Client: What is the target, and what are we starting from?

Consultant: The target is a MIF4G domain-containing protein from commelinids, possibly one domain of it. The binder is a 79-residue minibinder: two helices joined by a highly charged linker. Every pose and every verdict here comes from computed prediction; nothing has been measured in a lab.

Target sequence: MSAGWRTLLLRIGDRCPEYGGTADHKEHIVKICYNVLSREYEHSKDDIFEFLLQCAEQLPHKIPFFGVLIGLINLENEDFAKGIVDATQANLQDALHTENRDRIRILLRFLCGLMCSKVISPNSIIETYETLLSSAATILDEDAGNASWQPRADFYVYCILASLLNSRGFWLVYSLT
Starting binder: DIEIIISFLDKILKIAKKHLKKALKRVAELEEEEEEDDDDDDDEEKKKKFKKTKKKVELLTDIIEEVEELKEEFKKAAQ

Modelled complex:
Amino acid sequence: MSAGWRTLLLRIGDRCPEYGGTADHKEHIVKICYNVLSREYEHSKDDIFEFLLQCAEQLPHKIPFFGVLIGLINLENEDFAKGIVDATQANLQDALHTENRDRIRILLRFLCGLMCSKVISPNSIIETYETLLSSAATILDEDAGNASWQPRADFYVYCILASLLNSRGFWLVYSLT
Amino acid sequence: DIEIIISFLDKILKIAKKHLKKALKRVAELEEEEEEDDDDDDDEEKKKKFKKTKKKVELLTDIIEEVEELKEEFKKAAQ
């Protein structure tokens, strides 16, 4: 059926003895995933698109590999990669509206992974951070007279700081250019 | 673009320091309450709040230090 490319995406970043016999050839599996998806694209593009978005949210520990994969796709198919960015940003707005804390954290991490692979610009990440800061500032003002801490405001600040520091290497390299 | 990033880091640091200041005030309040309270069942809940707030102070302090270091690296790169 369609298990071939779905199975590969679920195993991205896992050890693949068939293609090197070592645990350190993780980049090799990403290239294999890219080649398979390129062949399947014309018949399954909508399914691939939706499944990639689901994988990024459901397998957040694999986001660096999904970022590289989408970066490779971006070299040959900018519209698909842009669609992923747009959908991710829309999902983040929905997560902010519903105050879904885990989803906000994961989607910010995914956007930063896409930035690290040059799919989205650093300025777009800063704009996203400014949106969260505006939400955090509003929450703090509403609670100014409240003796208890407001976990939502602190959470937004933590998400921004965590994603920023988690991509510290990218930001430092970017600053040199 | 480096200047835009530095400006953002200043903005997030200001907000984070505001949160730290509130957390420090809360720790001081909880310490004063503990000294004045009698033995009752509320002490367990107050201890949980005190521990949580102190942990927030530690986390904010560490994160602010790391972000200050990152900002200085950007300033060096801008020179």
């Amino acid at each position: 059926m369609s298990a071939g490319w779905r199975t590969l995406l679920l195993r991205i970043g896992d050890r693949c003895p068939e293609y090197g016999g070592t645990a350190d050839h993780k980049e090799h599996i990403v290239k294999i995933c890219y080649n398979v998806l390129s062949r399947e694209y014309e018949h399954s593009k909508d399914d691939i698109f939706e499944f990639l978005l689901q994988c990024a949210e459901q397998l957040p520990h694999k986001i660096p590999f999904f970022g590289v994969l989408i970066g490779l796709i971006n070299l040959e198919n900018e519209d698909f990669a842009k669609g992923i960015v747009d959908a991710t940003q829309a999902n983040l707005q929905d997560a902010l509206h519903t105050e879904n804390r885990d989803r906000i954290r994961i989607l910010l991490r995914f956007l930063c992974g896409l930035m690290c692979s040059k799919v989205i610009s650093p300025n777009s990440i800063i704009e996203t951070y400014e949106t969260l800061l505006s939400s955090a500032a509003t929450i703090l003002d509403e609670d100014a007279g409240n003796a208890s801490w407001q976990p939502r405001a602190d959470f937004y600040v933590y998400c921004i700081l965590a994603s920023l520091l988690n991509s510290r290497g990218f930001w430092l390299v970017y600053s040199l250019t | 673009d480096i200047e835009i990033i530095i400006s953002f880091l200043d903005k997030i640091l200001k907000i984070a320091k505001k949160h730290l200041k509130k957390a420090l005030k809360r720790v001081a309040e909880l310490e004063e309450e503990e000294e004045e309270d009698d033995d009752d069942d509320d002490d367990e809940e107050k201890k949980k709040k005190f521990k949580k707030t102190k942990k927030k102070v530690e986390l904010l302090t560490d994160i602010i230090e790391e972000v200050e270091e990152l900002k200085e690296e950007f300033k060096k790169a801008a020179q």

Client: How does the starting design sit on the target?

Consultant: The prediction doesn't place it with any confidence, so none of its contacts can be relied on. It is the first incumbent, the design each new one must beat.

Client: The first design carries H19L. His19 is in binder helix 1, with no dependable contact to describe. Does the binder bind the target better with this mutation?

Consultant: Yes, much better, by prediction, and H19L is carried forward. Leu19 now packs against target residues Leu140, Ala153 and Asp154. A likely reason is that a greasy side chain suits this largely nonpolar spot better than a polar histidine.

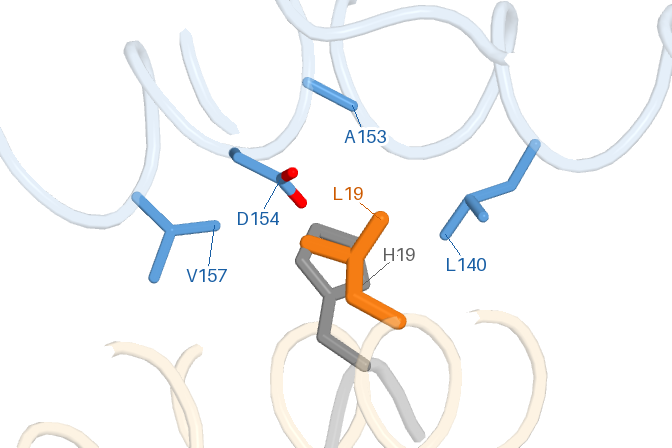
H19L in close-up, with the old side chain gray, the new one orange, and target residues Leu140, Ala153, Asp154 and Val157 blue. The close-ups each come from a single predicted structure, whose polar contacts are dashed; only those that persist from model to model count as bonds in the text.

Client: Next come D1S, K11R and I63L together. In the incumbent, Asp1 lies against target Tyr174 and Thr177, Lys11 forms a salt bridge with Glu130, and Ile63 in helix 2 packs on Leu161. Does the trio bring about stronger predicted binding than the incumbent's?

Consultant: No, predicted binding weakens a great deal, and the incumbent stays. Yet Arg11 keeps the salt bridge, Leu63 adds Tyr158, and Ser1 hydrogen-bonds to the backbone of Thr177. Elsewhere, binder Glu66 loses its salt bridge with Arg168, which may contribute. The three mutations can't be separated here.

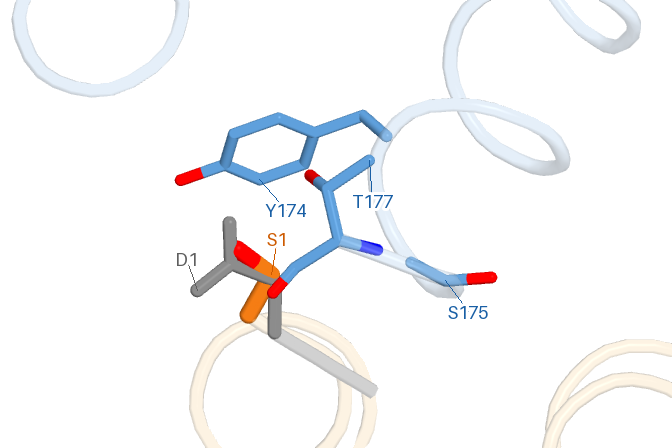
D1S in close-up, with target residues Tyr174, Ser175 and Thr177.

Client: Now L70R. Leu70, in helix 2, packs on target Leu165 and Arg168. True or false: relative to the incumbent, L70R is expected to favor binding.

Consultant: False; it is predicted to disfavor binding strongly, and the incumbent stays. The confident pose disappears, so there are no new contacts to read. The probable cause is a positive charge placed beside Arg168, where a nonpolar side chain had been.

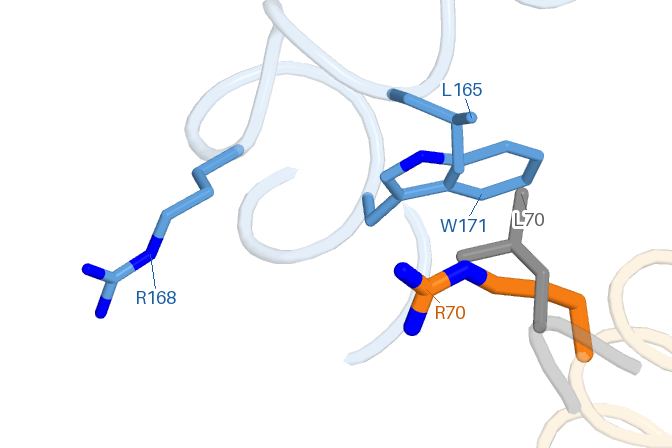
L70R in close-up, with target residues Leu165, Arg168 and Trp171.

Client: K22H, then. Lys22 in helix 1 packs on target Leu140 and hydrogen-bonds to its backbone. Real talk, is losing that lysine bad news for predicted binding?

Consultant: No, it's neutral news: the predicted outcome is about the same, and the incumbent stays. His22 gives up the hydrogen bond but touches Trp149 as well as Leu140. Contact with an aromatic ring may make up for the lost bond.

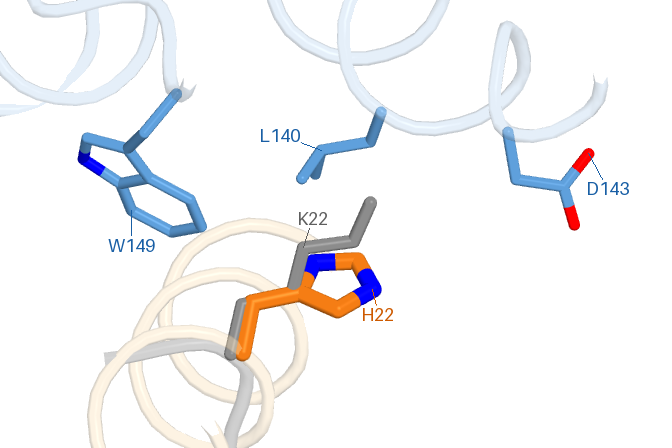
K22H in close-up, with target residues Leu140, Asp143 and Trp149.

Client: E29K reverses a charge near the end of helix 1. Glu29 has no steady contact with the target. Could the mutation boost the binder's predicted affinity?

Consultant: No, predicted binding likely stays level, and the incumbent stays. Lys29 finds no steady partner either, which fits a position that plays little part in the interface.

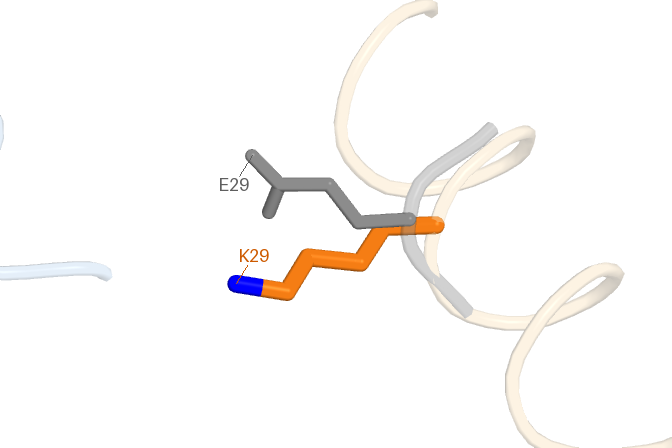
E29K in close-up, with no target residue near enough to be drawn.

Client: The next design pairs I5L with I63L. Ile5 in helix 1 packs on target Trp171, and Ile63 on Leu161. Is the pair predicted to bind better?

Consultant: No, worse, so the incumbent stays. Leu5 still meets Trp171, and Leu63 again reaches Tyr158 as well as Leu161. Glu66 loses its salt bridge with Arg168, as it does in the earlier design with I63L. That loss may matter, but the pair doesn't show which mutation is responsible.

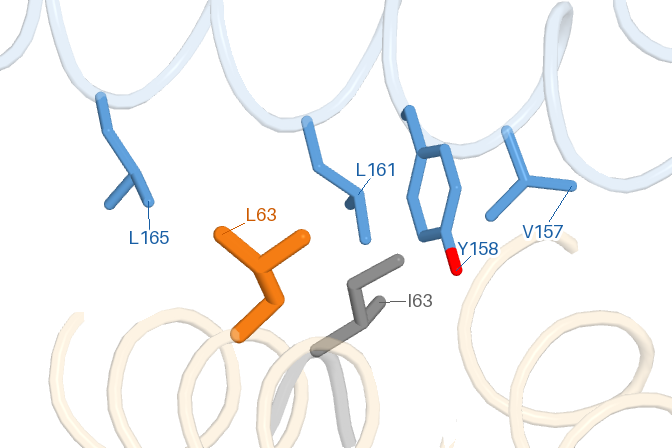
I63L in close-up, with target residues Val157, Tyr158, Leu161 and Leu165.

Client: K56F and A77L come together, both in helix 2. Lys56 packs on target Trp149 and Asp154 and forms a salt bridge with Asp154; Ala77 only grazes Leu172 and Leu176. Does this bring about stronger predicted binding?

Consultant: No, predicted binding falls sharply, and the incumbent stays. The confident pose is gone, so neither new side chain has a contact to report. Phenylalanine cannot pair with Asp154, a plausible part of the problem, though A77L may share the blame.

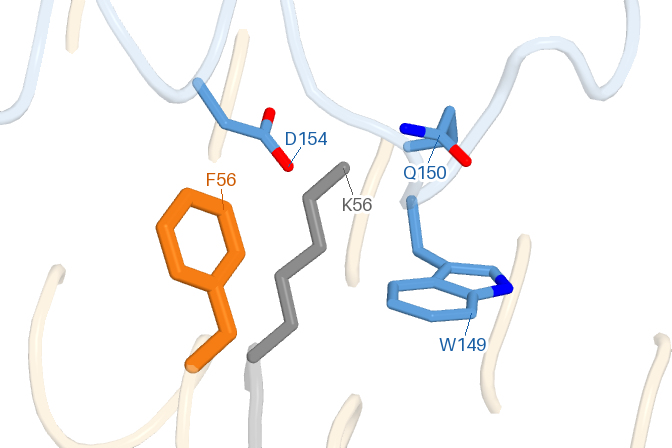
K56F in close-up, with target residues Trp149, Gln150 and Asp154.

Client: L19Y and K56R next. Leu19 packs on target Leu140, Ala153 and Asp154; Lys56 has the contacts just described. True or false: the pair is expected to favor binding.

Consultant: False; it is predicted to disfavor binding, and the incumbent stays. Tyr19 keeps all three of Leu19's neighbors and hydrogen-bonds to the backbone of Ala136, while Arg56 keeps the salt bridge with Asp154. The contacts don't explain the decline.

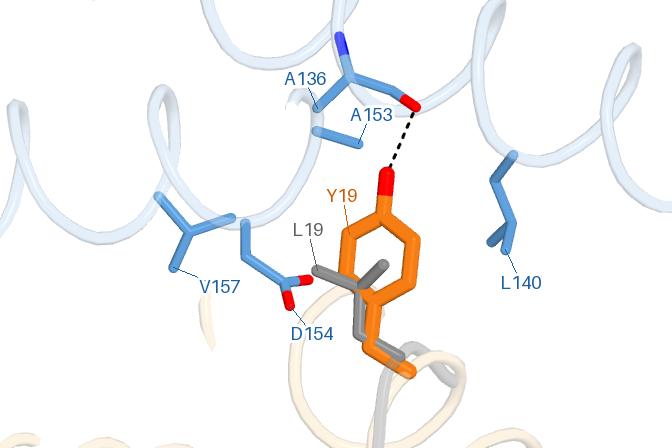
L19Y in close-up, with target residues Ala136, Leu140, Ala153, Asp154 and Val157.

Client: Here K56R returns, with I12A and L59I. Ile12 in helix 1 packs on target Leu133, and Leu59 in helix 2 has no steady contact. Real talk, is this trio bad news for predicted binding?

Consultant: No, good news: predicted binding rises, and all three mutations are carried forward. Ala12 still touches Leu133, Arg56 keeps its salt bridge with Asp154, and Ile59 now packs on Tyr158. Ile4, Ile5 and Leu9 also pick up target contacts. The added nonpolar contact may outweigh the loss of Glu66's salt bridge with Arg168, but credit can't be divided among the three.

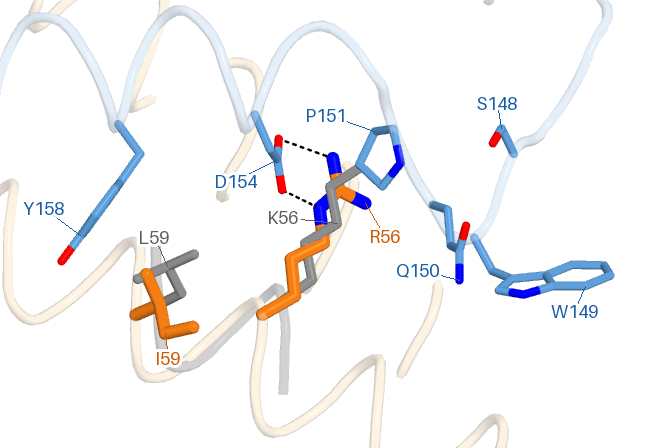
K56R and L59I in close-up, with target residues Ser148, Trp149, Gln150, Pro151, Asp154 and Tyr158.

Client: I5L again, this time alone. In the new incumbent, Ile5 packs on target Trp171 and Tyr174. Could it boost predicted affinity?

Consultant: Yes, it likely does, and I5L is carried forward. Leu5 stays on Trp171 and exchanges Tyr174 for Ile126, while the binder's Phe74 gains Leu164. The side chain is as greasy as before, so its different shape may simply fit better here.

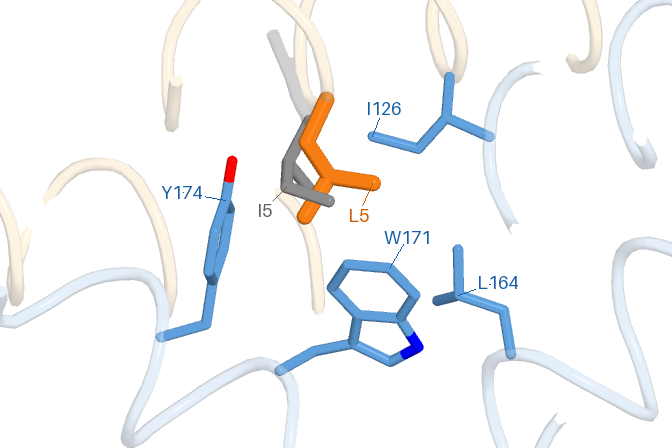
I5L in close-up, with target residues Ile126, Leu164, Trp171 and Tyr174.

Client: K11R on its own now. Lys11 holds a salt bridge with target Glu130. Is the binder predicted to bind better with arginine there?

Consultant: No, about the same, and the incumbent stays. Arg11 makes the same salt bridge. Either positive side chain apparently satisfies Glu130.

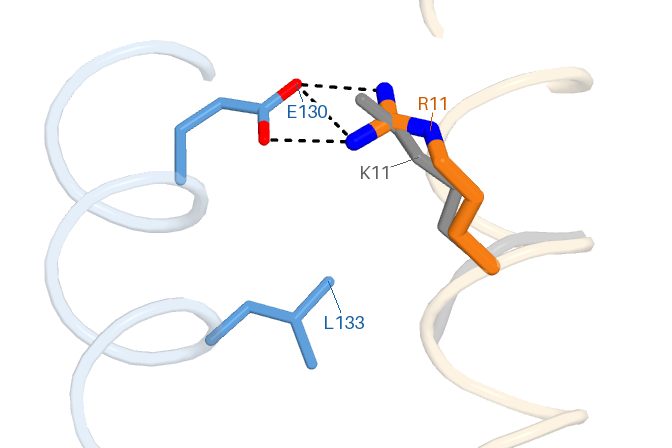
K11R in close-up, with target residues Glu130 and Leu133.

Client: L5W, R26L and L60N come as a trio. Leu5 packs on target Ile126 and Trp171, Arg26 in helix 1 lies against Trp149, and Leu60 in helix 2 just grazes Asp154. Is predicted binding stronger than the incumbent's?

Consultant: No, it weakens, and the incumbent stays. Trp5 touches more of the target, adding Tyr129 and Leu164; Leu26 remains on Trp149, and Asn60 hydrogen-bonds to Asp154. But Ile4 loses Ile126, and Asp1's backbone loses its hydrogen bond to Tyr174. The bulk of tryptophan may disturb its neighbors, though the trio leaves that unproven.

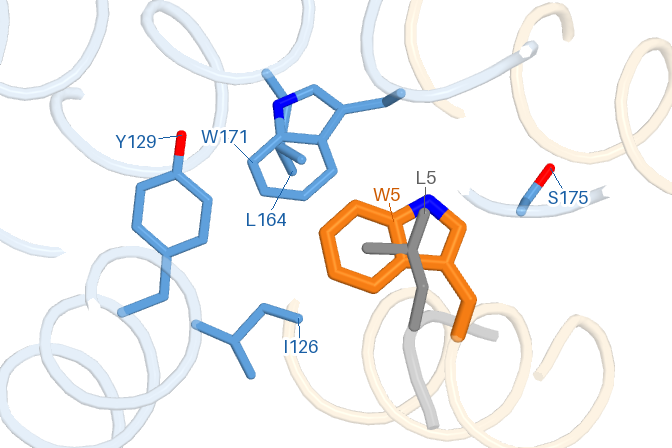
L5W in close-up, with target residues Ile126, Tyr129, Leu164, Trp171 and Ser175.

Client: I2V trims Ile2, which packs on target Ser175 from the start of helix 1. True or false: it is expected to favor binding.

Consultant: False; predicted binding is essentially unaffected, and the incumbent stays. Val2 still packs on Ser175, as might be expected from so small a change between two nonpolar side chains.

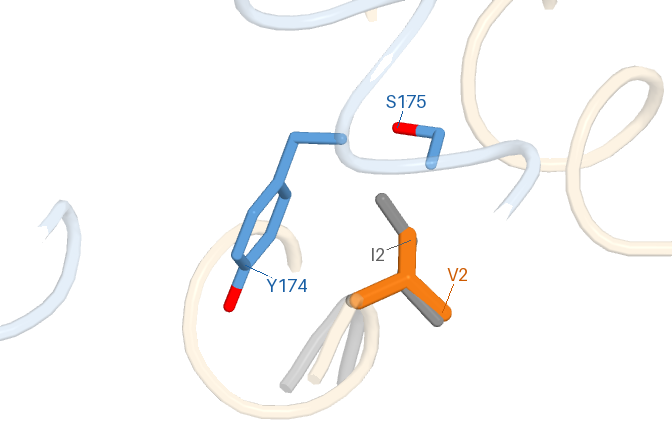
I2V in close-up, with target residues Tyr174 and Ser175.

Client: E29K comes back, on the updated incumbent. Glu29 still has no steady target contact. Real talk, is it bad news this time?

Consultant: No, neutral news again: predicted binding is about the same, and the incumbent stays. Lys29 has no steady contact either, so the charge at this position seems to matter little.

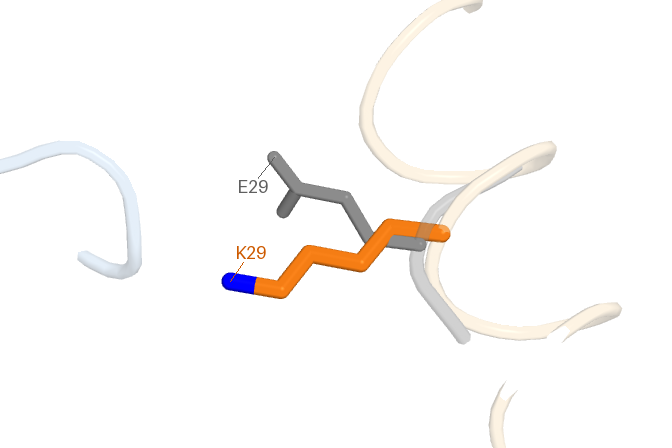
E29K in close-up on the updated incumbent, with no target residue near enough to be drawn.

Client: R26V and I63Q together. Arg26 packs on target Trp149, and Ile63 on Tyr158, Leu161, Ala162 and Leu165. Could the pair boost predicted affinity?

Consultant: Yes, it likely does, and both are carried forward. Val26 stays on Trp149, and Gln63 keeps everything but Ala162. Glu66 regains its salt bridge with Arg168, and Lys22 hydrogen-bonds to the backbone of Asn146. Those polar contacts may help, but the pair doesn't reveal which mutation matters more.

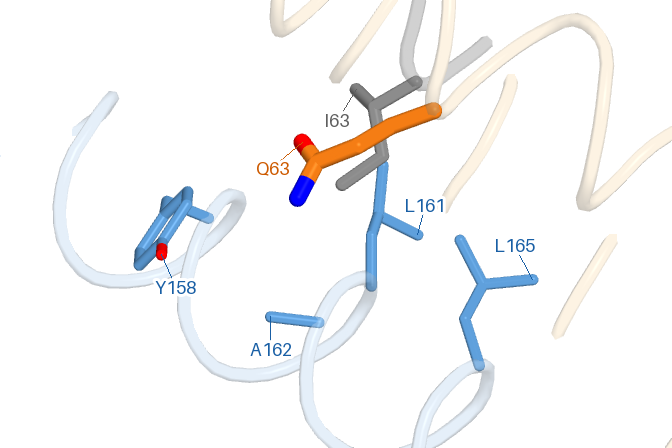
I63Q in close-up, with target residues Tyr158, Leu161, Ala162 and Leu165.

Client: So which design is the overall best?

Consultant: This last one, predicted to be far better than the start and with a confident interface. It carries I5L, I12A, H19L, R26V, K56R, L59I and I63Q.

Final binder: DIEILISFLDKALKIAKKLLKKALKVVAELEEEEEEDDDDDDDEEKKKKFKKTKKRVEILTDQIEEVEELKEEFKKAAQ

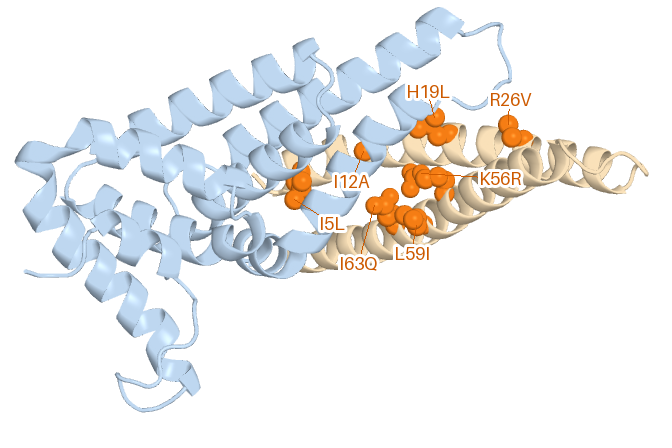
The whole final complex, target pale blue and binder pale orange, with the side chains that differ from the start as orange spheres.

Client: What does this target want from a binder?

Consultant: The predictions favor two helices with a nonpolar face and a few well-placed charges. In helix 1, positions 2, 4, 5, 8, 9, 15 and 19 carry greasy side chains along a groove that includes Ile126, Leu133, Leu140 and Trp171. Leucine is favored at 5 and 19; the designs with tryptophan at 5 or tyrosine at 19 fare worse, though each had companions. Alanine is acceptable at 12, and small nonpolar side chains at 23 and 26 sit against Trp149.

In helix 2, nonpolar side chains suit 59, 67, 70 and 74, facing Tyr158, Leu161, Leu164, Leu165 and Leu172. Position 63 tolerates glutamine, while both designs with leucine there do worse, again in company.

For charge, keep a positive side chain at 11 for Glu130 and at 56 for Asp154. Glu66 can pair with Arg168, but one improved design lacks that bridge, so it looks helpful rather than essential. Position 29 appears free to vary.

The clearest thing to avoid is a positive charge at 70, the one single mutation that costs the confident pose. Replacing the positive charge at 56 with an aromatic ring also looks risky, though that was tried only alongside A77L.